# Tuning a minibinder against a Chromatiales DUF4143 domain-containing protein

The binder covers a patch where helices meet strands on a DUF4143 domain-containing protein from Chromatiales. This surface mixes aliphatic and aromatic side chains with polar groups and arginines, and the 79-residue minibinder engages it mainly through its own strands.

Target sequence: MSSTRCSCGTCRVSTASEIFQELNSLFATLAYNTAQEVEVGQLSQNSGVVANTLTRYLEYLEAAFLIKRIRRVDESARQFKRTRGFKVYLTNPSMRAALYGPVTGDHEAVGALAETAIYAQWIHATSFIERLYFARWKKGLEVDVVGLDIGQRKADWVVEVKWTDRFFERPRDLKGVLAFARRNSLSRAPLVTTRTKTGVLDVDGIELQFAPTSLHCYTIGRNVLDRVR

Starting binder: MEKIEEFFVKFKGKYFVLALQKKDENNFFLFIPYDNFGVLNIKKVKLSKKEYEELKSALKKSKKVSDKELIEYGFDDLL

Predicted structure:
Amino acid sequence: MSSTRCSCGTCRVSTASEIFQELNSLFATLAYNTAQEVEVGQLSQNSGVVANTLTRYLEYLEAAFLIKRIRRVDESARQFKRTRGFKVYLTNPSMRAALYGPVTGDHEAVGALAETAIYAQWIHATSFIERLYFARWKKGLEVDVVGLDIGQRKADWVVEVKWTDRFFERPRDLKGVLAFARRNSLSRAPLVTTRTKTGVLDVDGIELQFAPTSLHCYTIGRNVLDRVR
Amino acid sequence: MEKIEEFFVKFKGKYFVLALQKKDENNFFLFIPYDNFGVLNIKKVKLSKKEYEELKSALKKSKKVSDKELIEYGFDDLL
């Protein structure tokens, strides 16, 4: 209930117009950078908006179904007691194009948009999406999607999102996925999305499943609609 | 090295992109992507050489492979 405002002449009272402008500016920034890891402290420093206010804005954007925040786990799927960084995804990748124009298939943002499209398939399933994380534990070692078990104590499955067939041809280059699979007893083989290729490959005793991003979105999207109805 | 070829098929009104693999002279596989509780998974079915050649031939001829035939190769209602 307490007011966060000060009347001492050095504090500012934000008007409804100023709040709306700050909220829109934040959303535009997050939309451009969909799938990027961010920290509230850095957002605060860059925008001049205090961290508690930014945290509230992020809550508003999530409640409006404009974004989803995904928390981080380490290489052993351990959660952090204090949230330092999280990824922010648009709930629909088309919102980025609406604000900034479309991207070509060769654009560096395509990977982030593919990742955003994968997450968009799950946003309506509240209990499911609350068990989703990303893993990052070392420079260059990351897994895009980690699903924890119901108890949220161990990694159950992973998806690595790629917009290329290169890793189907050179699967040893999937260093993050392979390292994570070695350290965790996953219940199913890691899935790696591709541009066009479907298959299963073994890399040093680790089975990897490959399928196009579009096929993943199609297959999951149909069944999600069936289950909701 | 191994050879992997991909095909579109329709099974019970759903389209799949299946993959046929010749891993070596004695090992042949069919890969069928499906939804496994919100996450895509791939069913791996071991084929005999005869099954591999027959399915590959049917798919390459643009022949419509029936639901009944696909069930014999391991398609089921859970896919």
């Amino acid at each position: 209930m307490s007011s966060t405002r000060c009347s001492c002449g050095t504090c500012r009272v934000s008007t409804a117009s100023e709040i709306f402008q700050e909220l829109n500016s934040l959303f535009a920034t997050l939309a451009y950078n969909t799938a990027q890891e961010v920290e509230v402290g850095q957002l605060s420093q860059n925008s001049g908006v205090v961290a508690n206010t930014l945290t509230r804005y992020l809550e508003y954007l999530e409640a409006a179904f404009l974004i989803k925040r995904i928390r981080r786990v380490d290489e052993s799927a351990r959660q952090f007691k204090r949230t330092r960084g999280f990824k922010v995804y648009l709930t629909n990748p088309s919102m980025r194009a609406a604000l900034y124009g479309p991207v070509t298939g060769d654009h560096e943002a395509v990977g982030a948009l593919a990742e955003t499209a994968i997450y968009a398939q799950w946003i309506h399933a509240t209990s499911f999406i609350e068990r989703l994380y990303f893993a990052r534990w070392k420079k260059g070692l990351e897994v895009d999607v980690v699903g924890l078990d119901i108890g949220q104590r161990k990694a159950d499955w992973v998806v690595e999102v790629k917009w290329t067939d290169r890793f189907f041809e050179r699967p040893r280059d999937l260093k993050g996925v392979l390292a994570f699979a070695r350290r965790n007893s996953l219940s199913r083989a890691p899935l790696v999305t591709t541009r066009t290729k479907t298959g299963v490959l073994d890399v040093d005793g680790i089975e990897l499943q490959f399928a196009p991003t579009s096929l993943h979105c199609y297959t999951i999207g149909r069944n999600v609609l069936d289950r909701v109805r | 090295m191994e050879k992997i070829e991909e095909f579109f098929v329709k099974f019970k009104g759903k389209y799949f992109v299946l993959a046929l693999q010749k891993k070596d002279e004695n090992n042949f596989f069919l890969f069928i992507p499906y939804d496994n509780f919100g996450v895509l998974n791939i069913k791996k079915v071991k084929l005999s050489k005869k099954e591999y050649e027959e399915l590959k031939s049917a798919l390459k001829k643009s022949k419509k492979v029936s639901d009944k035939e696909l069930i014999e190769y391991g398609f089921d209602d859970l896919l």

All structures and effects on binding here are computed, not measured. Each round modifies the template, meaning the best design so far.

## 1. Asp35Ser/Leu40Gln

One would expect the Asp35Ser/Leu40Gln variant to bind far more weakly than the starting template. In that template, binder Leu40, on the fourth strand, nestles among target Leu191, Ala211, Leu215, His216 and Thr219. Binder Asp35, on the third strand, touches target Ile220, hydrogen-bonds to Asn223 and forms a salt bridge with Arg227.

The variant cannot be placed reliably. Putting a polar amide in largely hydrophobic surroundings is a plausible cost, as is losing the salt bridge, but this round cannot separate them.

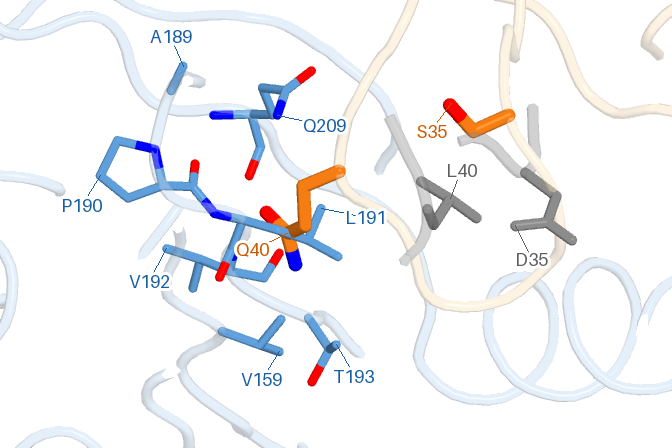
Asp35Ser/Leu40Gln overlaid on the template pose, with old side chains gray, new ones orange and target residues, including Leu191 and Gln209, blue. These views use one predicted model apiece and draw its polar contacts as dashes; the text goes by what most predictions agree on, which may be fewer bonds.

## 2. Asp35Tyr/Leu40Tyr

For Asp35Tyr/Leu40Tyr, the computed result is a large loss of binding relative to the template. No dependable pose emerges. Tyrosine removes the charge facing target Arg227 and may be too bulky for the space binder Leu40 occupies.

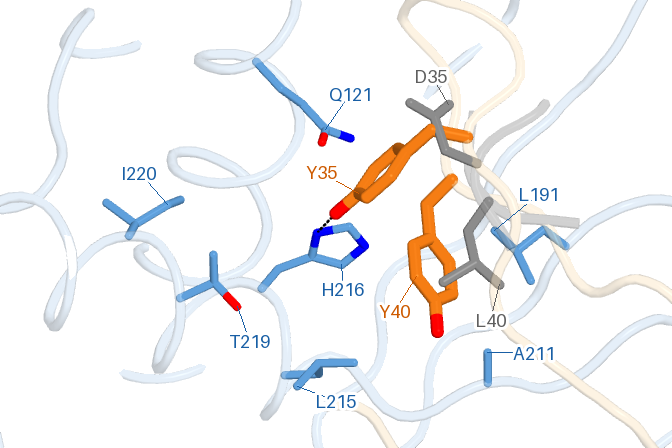
Asp35Tyr/Leu40Tyr with target Leu191, Leu215, His216, Thr219 and Ile220.

## 3. Ala19Glu

Under Ala19Glu, predicted binding is better. The alanine, on the binder's second strand, simply rests against target Thr198. Glutamate keeps that contact and adds a hydrogen bond, which a methyl group cannot offer.

The pose also shifts. Binder Phe8 meets target Tyr218, while binder Tyr15 lies against target Arg222 and makes a backbone hydrogen bond with Asn223. Binder Ile4 leaves target Phe168, binder Glu6 loses its bond to the target Thr198 backbone, and binder Lys14 no longer sits near the like charge of target Arg222. The gain may therefore reflect the whole rearrangement. Ala19Glu joins the template.

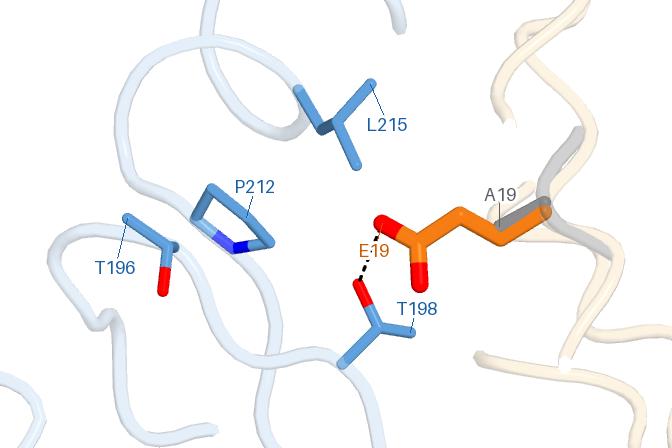
Ala19Glu near target Thr196, Thr198, Pro212 and Leu215, with the old binder overlaid on the new pose.

## 4. Phe37Trp/Gly38Trp

The modelled binding verdict for Phe37Trp/Gly38Trp: much worsened. In this binder loop, Phe37 only grazes target Phe128 and Arg227, while binder Gly38 makes a backbone hydrogen bond with target Trp122. Adjacent indole rings may crowd or distort the loop, though the variant yields no trustworthy pose to check.

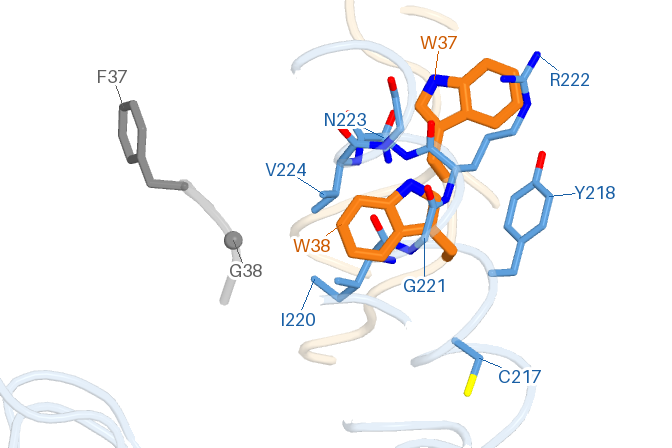
Phe37Trp/Gly38Trp overlaid on the template pose, with target Ile220, Asn223 and Val224.

## 5. Leu40Ile

One would expect Leu40Ile to bind far more weakly than the template. Binder Leu40 now sits among target Leu191, His216, Thr219 and Ile220, and with isoleucine the binder's placement becomes uncertain. Isoleucine is similarly hydrophobic but branches closer to the backbone, which suggests that this pocket selects for shape. That would also fit the glutamine and tyrosine variants.

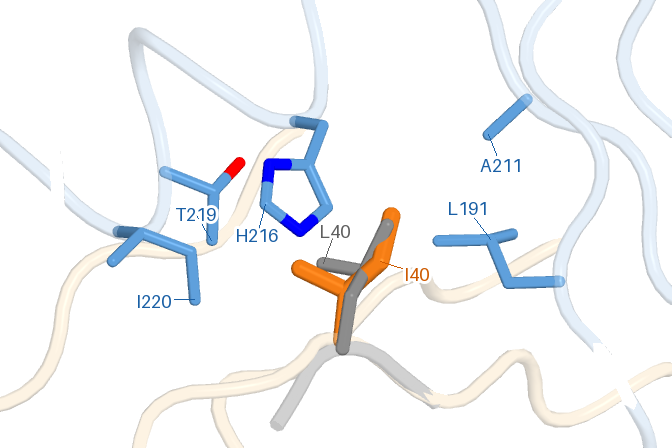
Leu40Ile with target Leu191, Ala211, His216, Thr219 and Ile220.

## 6. Tyr15Gln

For Tyr15Gln, the result is a large predicted loss of binding. Binder Tyr15, on the second strand, lies against target Tyr218 and Arg222, hydrogen-bonds to that arginine and has its backbone bond with Asn223. The variant has no convincing pose. Glutamine can also form hydrogen bonds, so the missing aromatic surface is a likely cause.

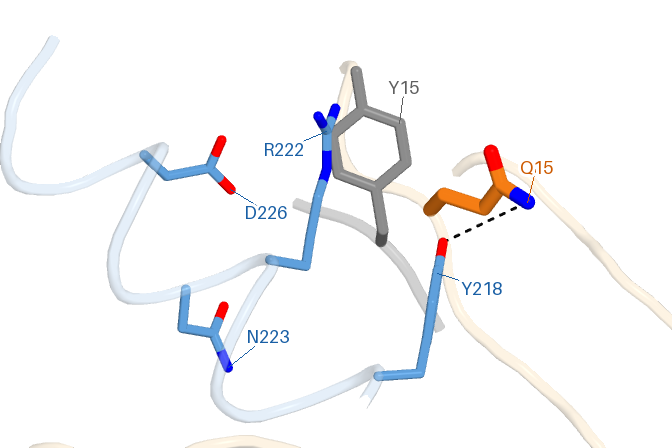
Tyr15Gln with target Tyr218, Arg222, Asn223 and Asp226.

## 7. Asn36Asp/Glu69Ile

Under Asn36Asp/Glu69Ile, modelled binding is better. Binder Asn36, on the third strand, has a backbone hydrogen bond with target Arg188, whereas aspartate forms a salt bridge with it. Binder Asn41 also picks up a hydrogen bond to target Gln209.

Position 69, in the binder's second helix, has no persistent target contact with either side chain. Charge pairing is an appealing explanation, but neither replacement is tested alone. Both enter the template.

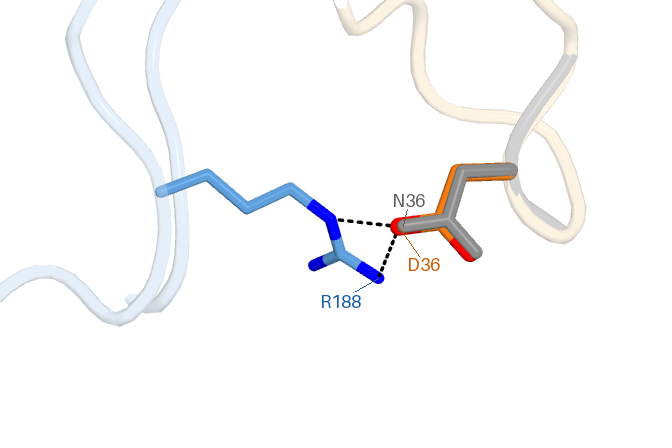
Asn36Asp with target Arg188.

## 8. Phe16Met/Tyr34Lys

The computed binding verdict for Phe16Met/Tyr34Lys: sharply worsened. Binder Phe16 and Tyr34 only brush target Tyr218 and Thr219, respectively, so their contacts do not explain the loss, and the variant has no reliable pose. These aromatic strand residues might instead support the binder's fold.

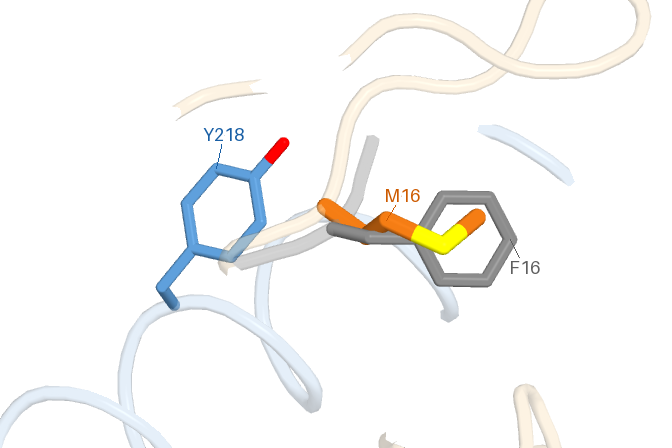
Phe16Met with target Tyr218.

## 9. Tyr15Asp/Ile42Leu

Tyr15Asp/Ile42Leu is expected to bind far more weakly than the template. Aspartate removes the ring lying against target Tyr218 and Arg222. Binder Ile42, on the fourth strand, contacts target Leu191, Gln209 and Phe210, with a backbone hydrogen bond to Gln209, and leucine could disturb that fit. With no credible pose for the variant, either replacement or both could be responsible.

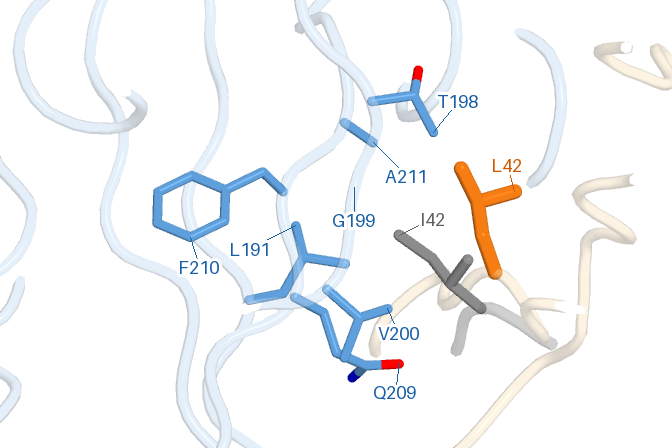
Ile42Leu overlaid on the template pose, with target Leu191, Val200, Gln209 and Phe210.

## 10. Phe37Gly

For Phe37Gly, predicted binding is roughly at parity with the template. Glycine, like phenylalanine, makes only glancing contact with target Phe128 and Arg227, so the ring apparently contributes little. The template keeps Phe37.

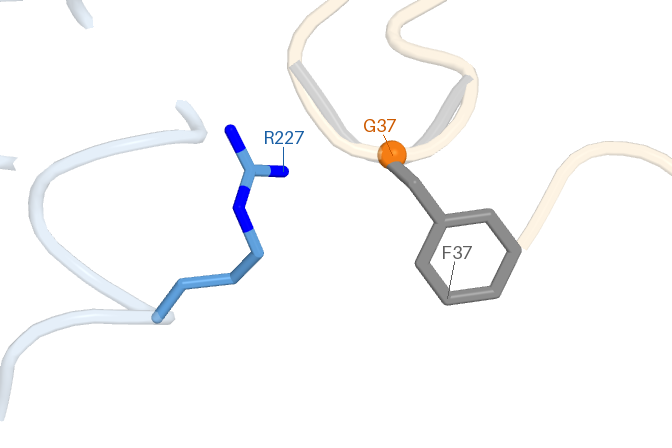
Phe37Gly with target Arg227.

## 11. Leu20Ile/Pro33Leu

Under Leu20Ile/Pro33Leu, computed binding is better. Binder Pro33, on the third strand, scarcely reaches target Leu215 and Thr219, while leucine settles against Leu215. Binder position 20 has no lasting target contact before or after.

Elsewhere, binder Phe8 gains contact with target Leu215, and binder Tyr15 trades packing against target Tyr218 for Asn223. Binder Ile42 and Lys44 lose touch with target Leu191 and Val200, respectively. Fuller hydrophobic coverage of target Leu215 may help, as may removing proline from a strand, but the gain belongs to the pair. Both are carried forward.

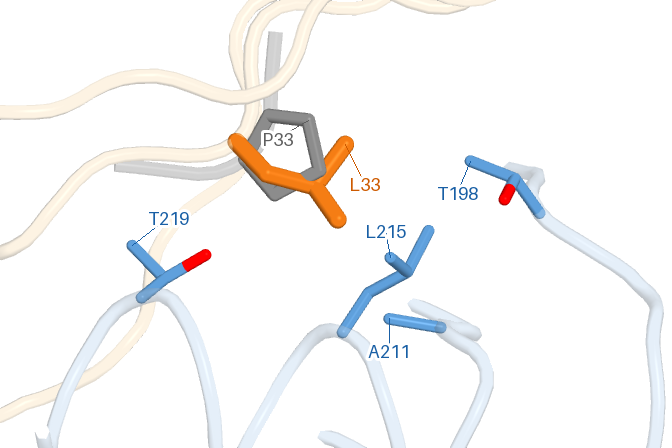
Pro33Leu with target Thr198, Ala211, Leu215 and Thr219.

## 12. Ile4Val

The predicted binding verdict for Ile4Val: essentially steady. In the current pose, neither side chain at this first-strand position consistently reaches the target, so trimming it probably costs little. The template keeps Ile4.

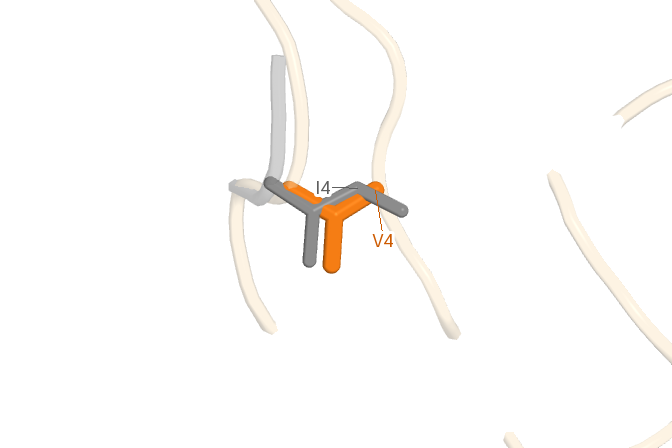
Ile4Val, with no target residue near enough to draw.

## 13. Tyr15Asn/Gln21Leu

One would expect Tyr15Asn/Gln21Leu to bind more weakly than the template. Binder Asn15 still touches target Arg222 but no longer hydrogen-bonds to it. It keeps the backbone bond with target Asn223 and gains a further hydrogen bond there. Along the same strand, leucine cannot make the bond from binder Gln21 to the target Thr198 backbone and only skims that residue.

Binder Lys10 also approaches target Arg222, a potential repulsion. New packing of binder Glu19 against target Leu215 and binder Phe31 against target Val200 apparently fails to compensate. The template stands.

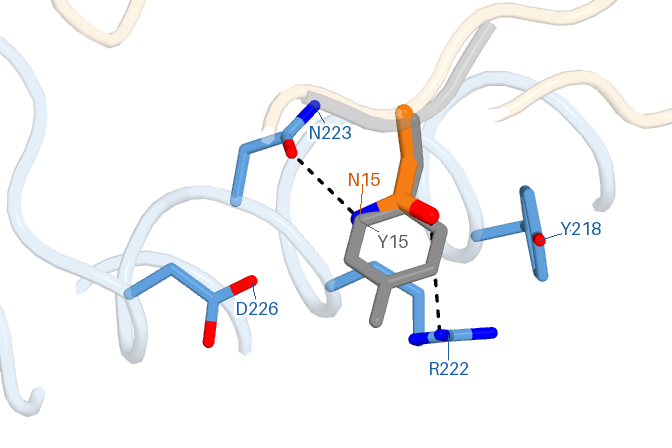
Tyr15Asn with target Tyr218, Arg222, Asn223 and Asp226.

## 14. Val17Ile/Gly38Glu

For Val17Ile/Gly38Glu, modelled binding comes out about level with the template. On the binder's second strand, isoleucine contacts target Leu215 and Tyr218 as valine does. Binder Glu38 retains the backbone bond with target Trp122, adds packing against Phe128 and Arg227, and forms a salt bridge with that arginine. The extra contacts bring no evident gain, perhaps because stripping water from the charges offsets them. Neither replacement is kept.

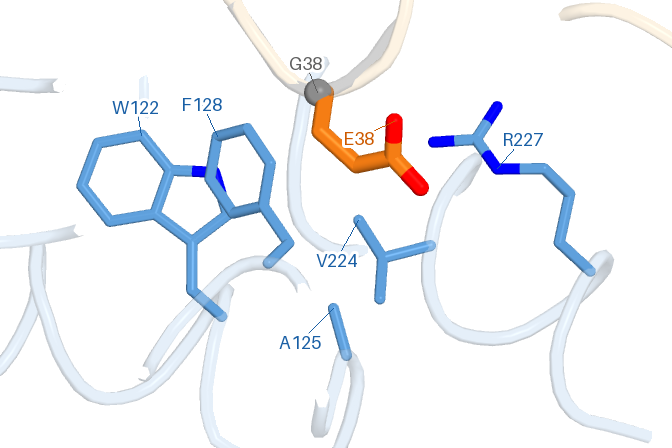
Gly38Glu with target Trp122, Phe128 and Arg227.

## 15. Asp35Asn

Under Asp35Asn, predicted binding is essentially unaffected. Asparagine stays against target Ile220 and Asn223 but loses the salt bridge to Arg227, while binder Ile42 gains contact with target Val200. The charge thus seems dispensable here, which points toward binder Leu40 as the likelier source of the losses in rounds 1 and 2. The template keeps Asp35.

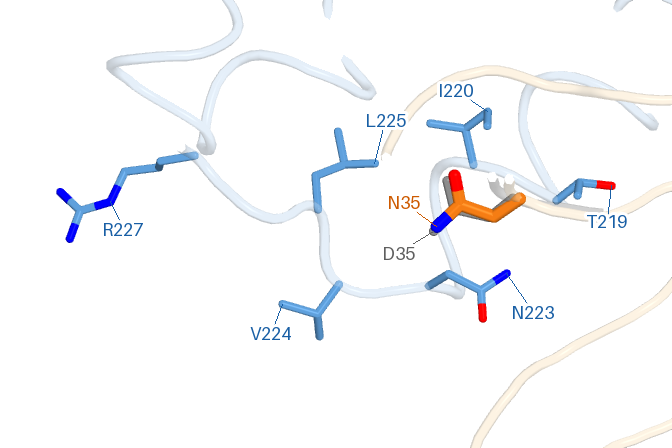
Asp35Asn with target Ile220, Asn223 and Arg227.

## The resulting design

The best design overall carries Ala19Glu/Leu20Ile/Pro33Leu/Asn36Asp/Glu69Ile. It is predicted to bind far better than the start, with a confidently modelled interface.

Final binder: MEKIEEFFVKFKGKYFVLEIQKKDENNFFLFILYDDFGVLNIKKVKLSKKEYEELKSALKKSKKVSDKILIEYGFDDLL

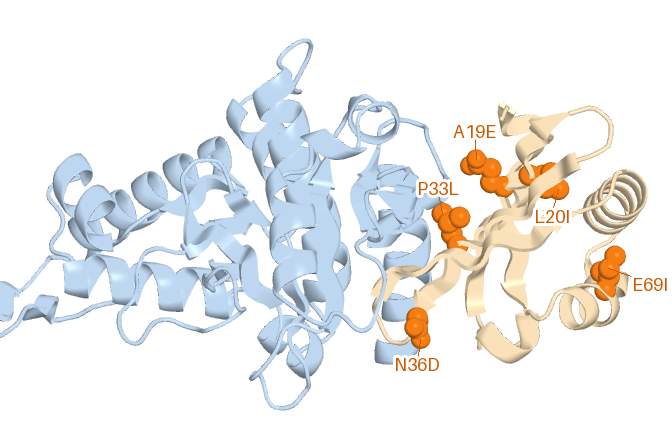
The whole final complex, with the target pale blue, the binder pale orange and side chains that differ from the start as orange spheres.

## What this target wants

The predictions favor leucine at binder position 40, fitted among target Leu191, His216, Thr219 and Ile220, and tyrosine at position 15, against target Arg222 and Asn223. Hydrophobic binder residues at 8, 17 and 33 cover the patch around target Leu215 and Tyr218.

Around these, the models favor matched polar groups: binder Glu19 and Gln21 at target Thr198, binder Asp36 at target Arg188, and binder Asn41 and the Ile42 backbone at target Gln209. Of these, only Glu19 is tested alone. Salt bridges to target Arg227 appear optional, as does the ring at binder position 37.

The predictions argue against reshaping binder Leu40, even conservatively, or exchanging Tyr15 for a smaller polar residue. They also disfavor paired tryptophans at binder positions 37 and 38, and the combination Phe16Met/Tyr34Lys, even though those two aromatics hardly reach the target.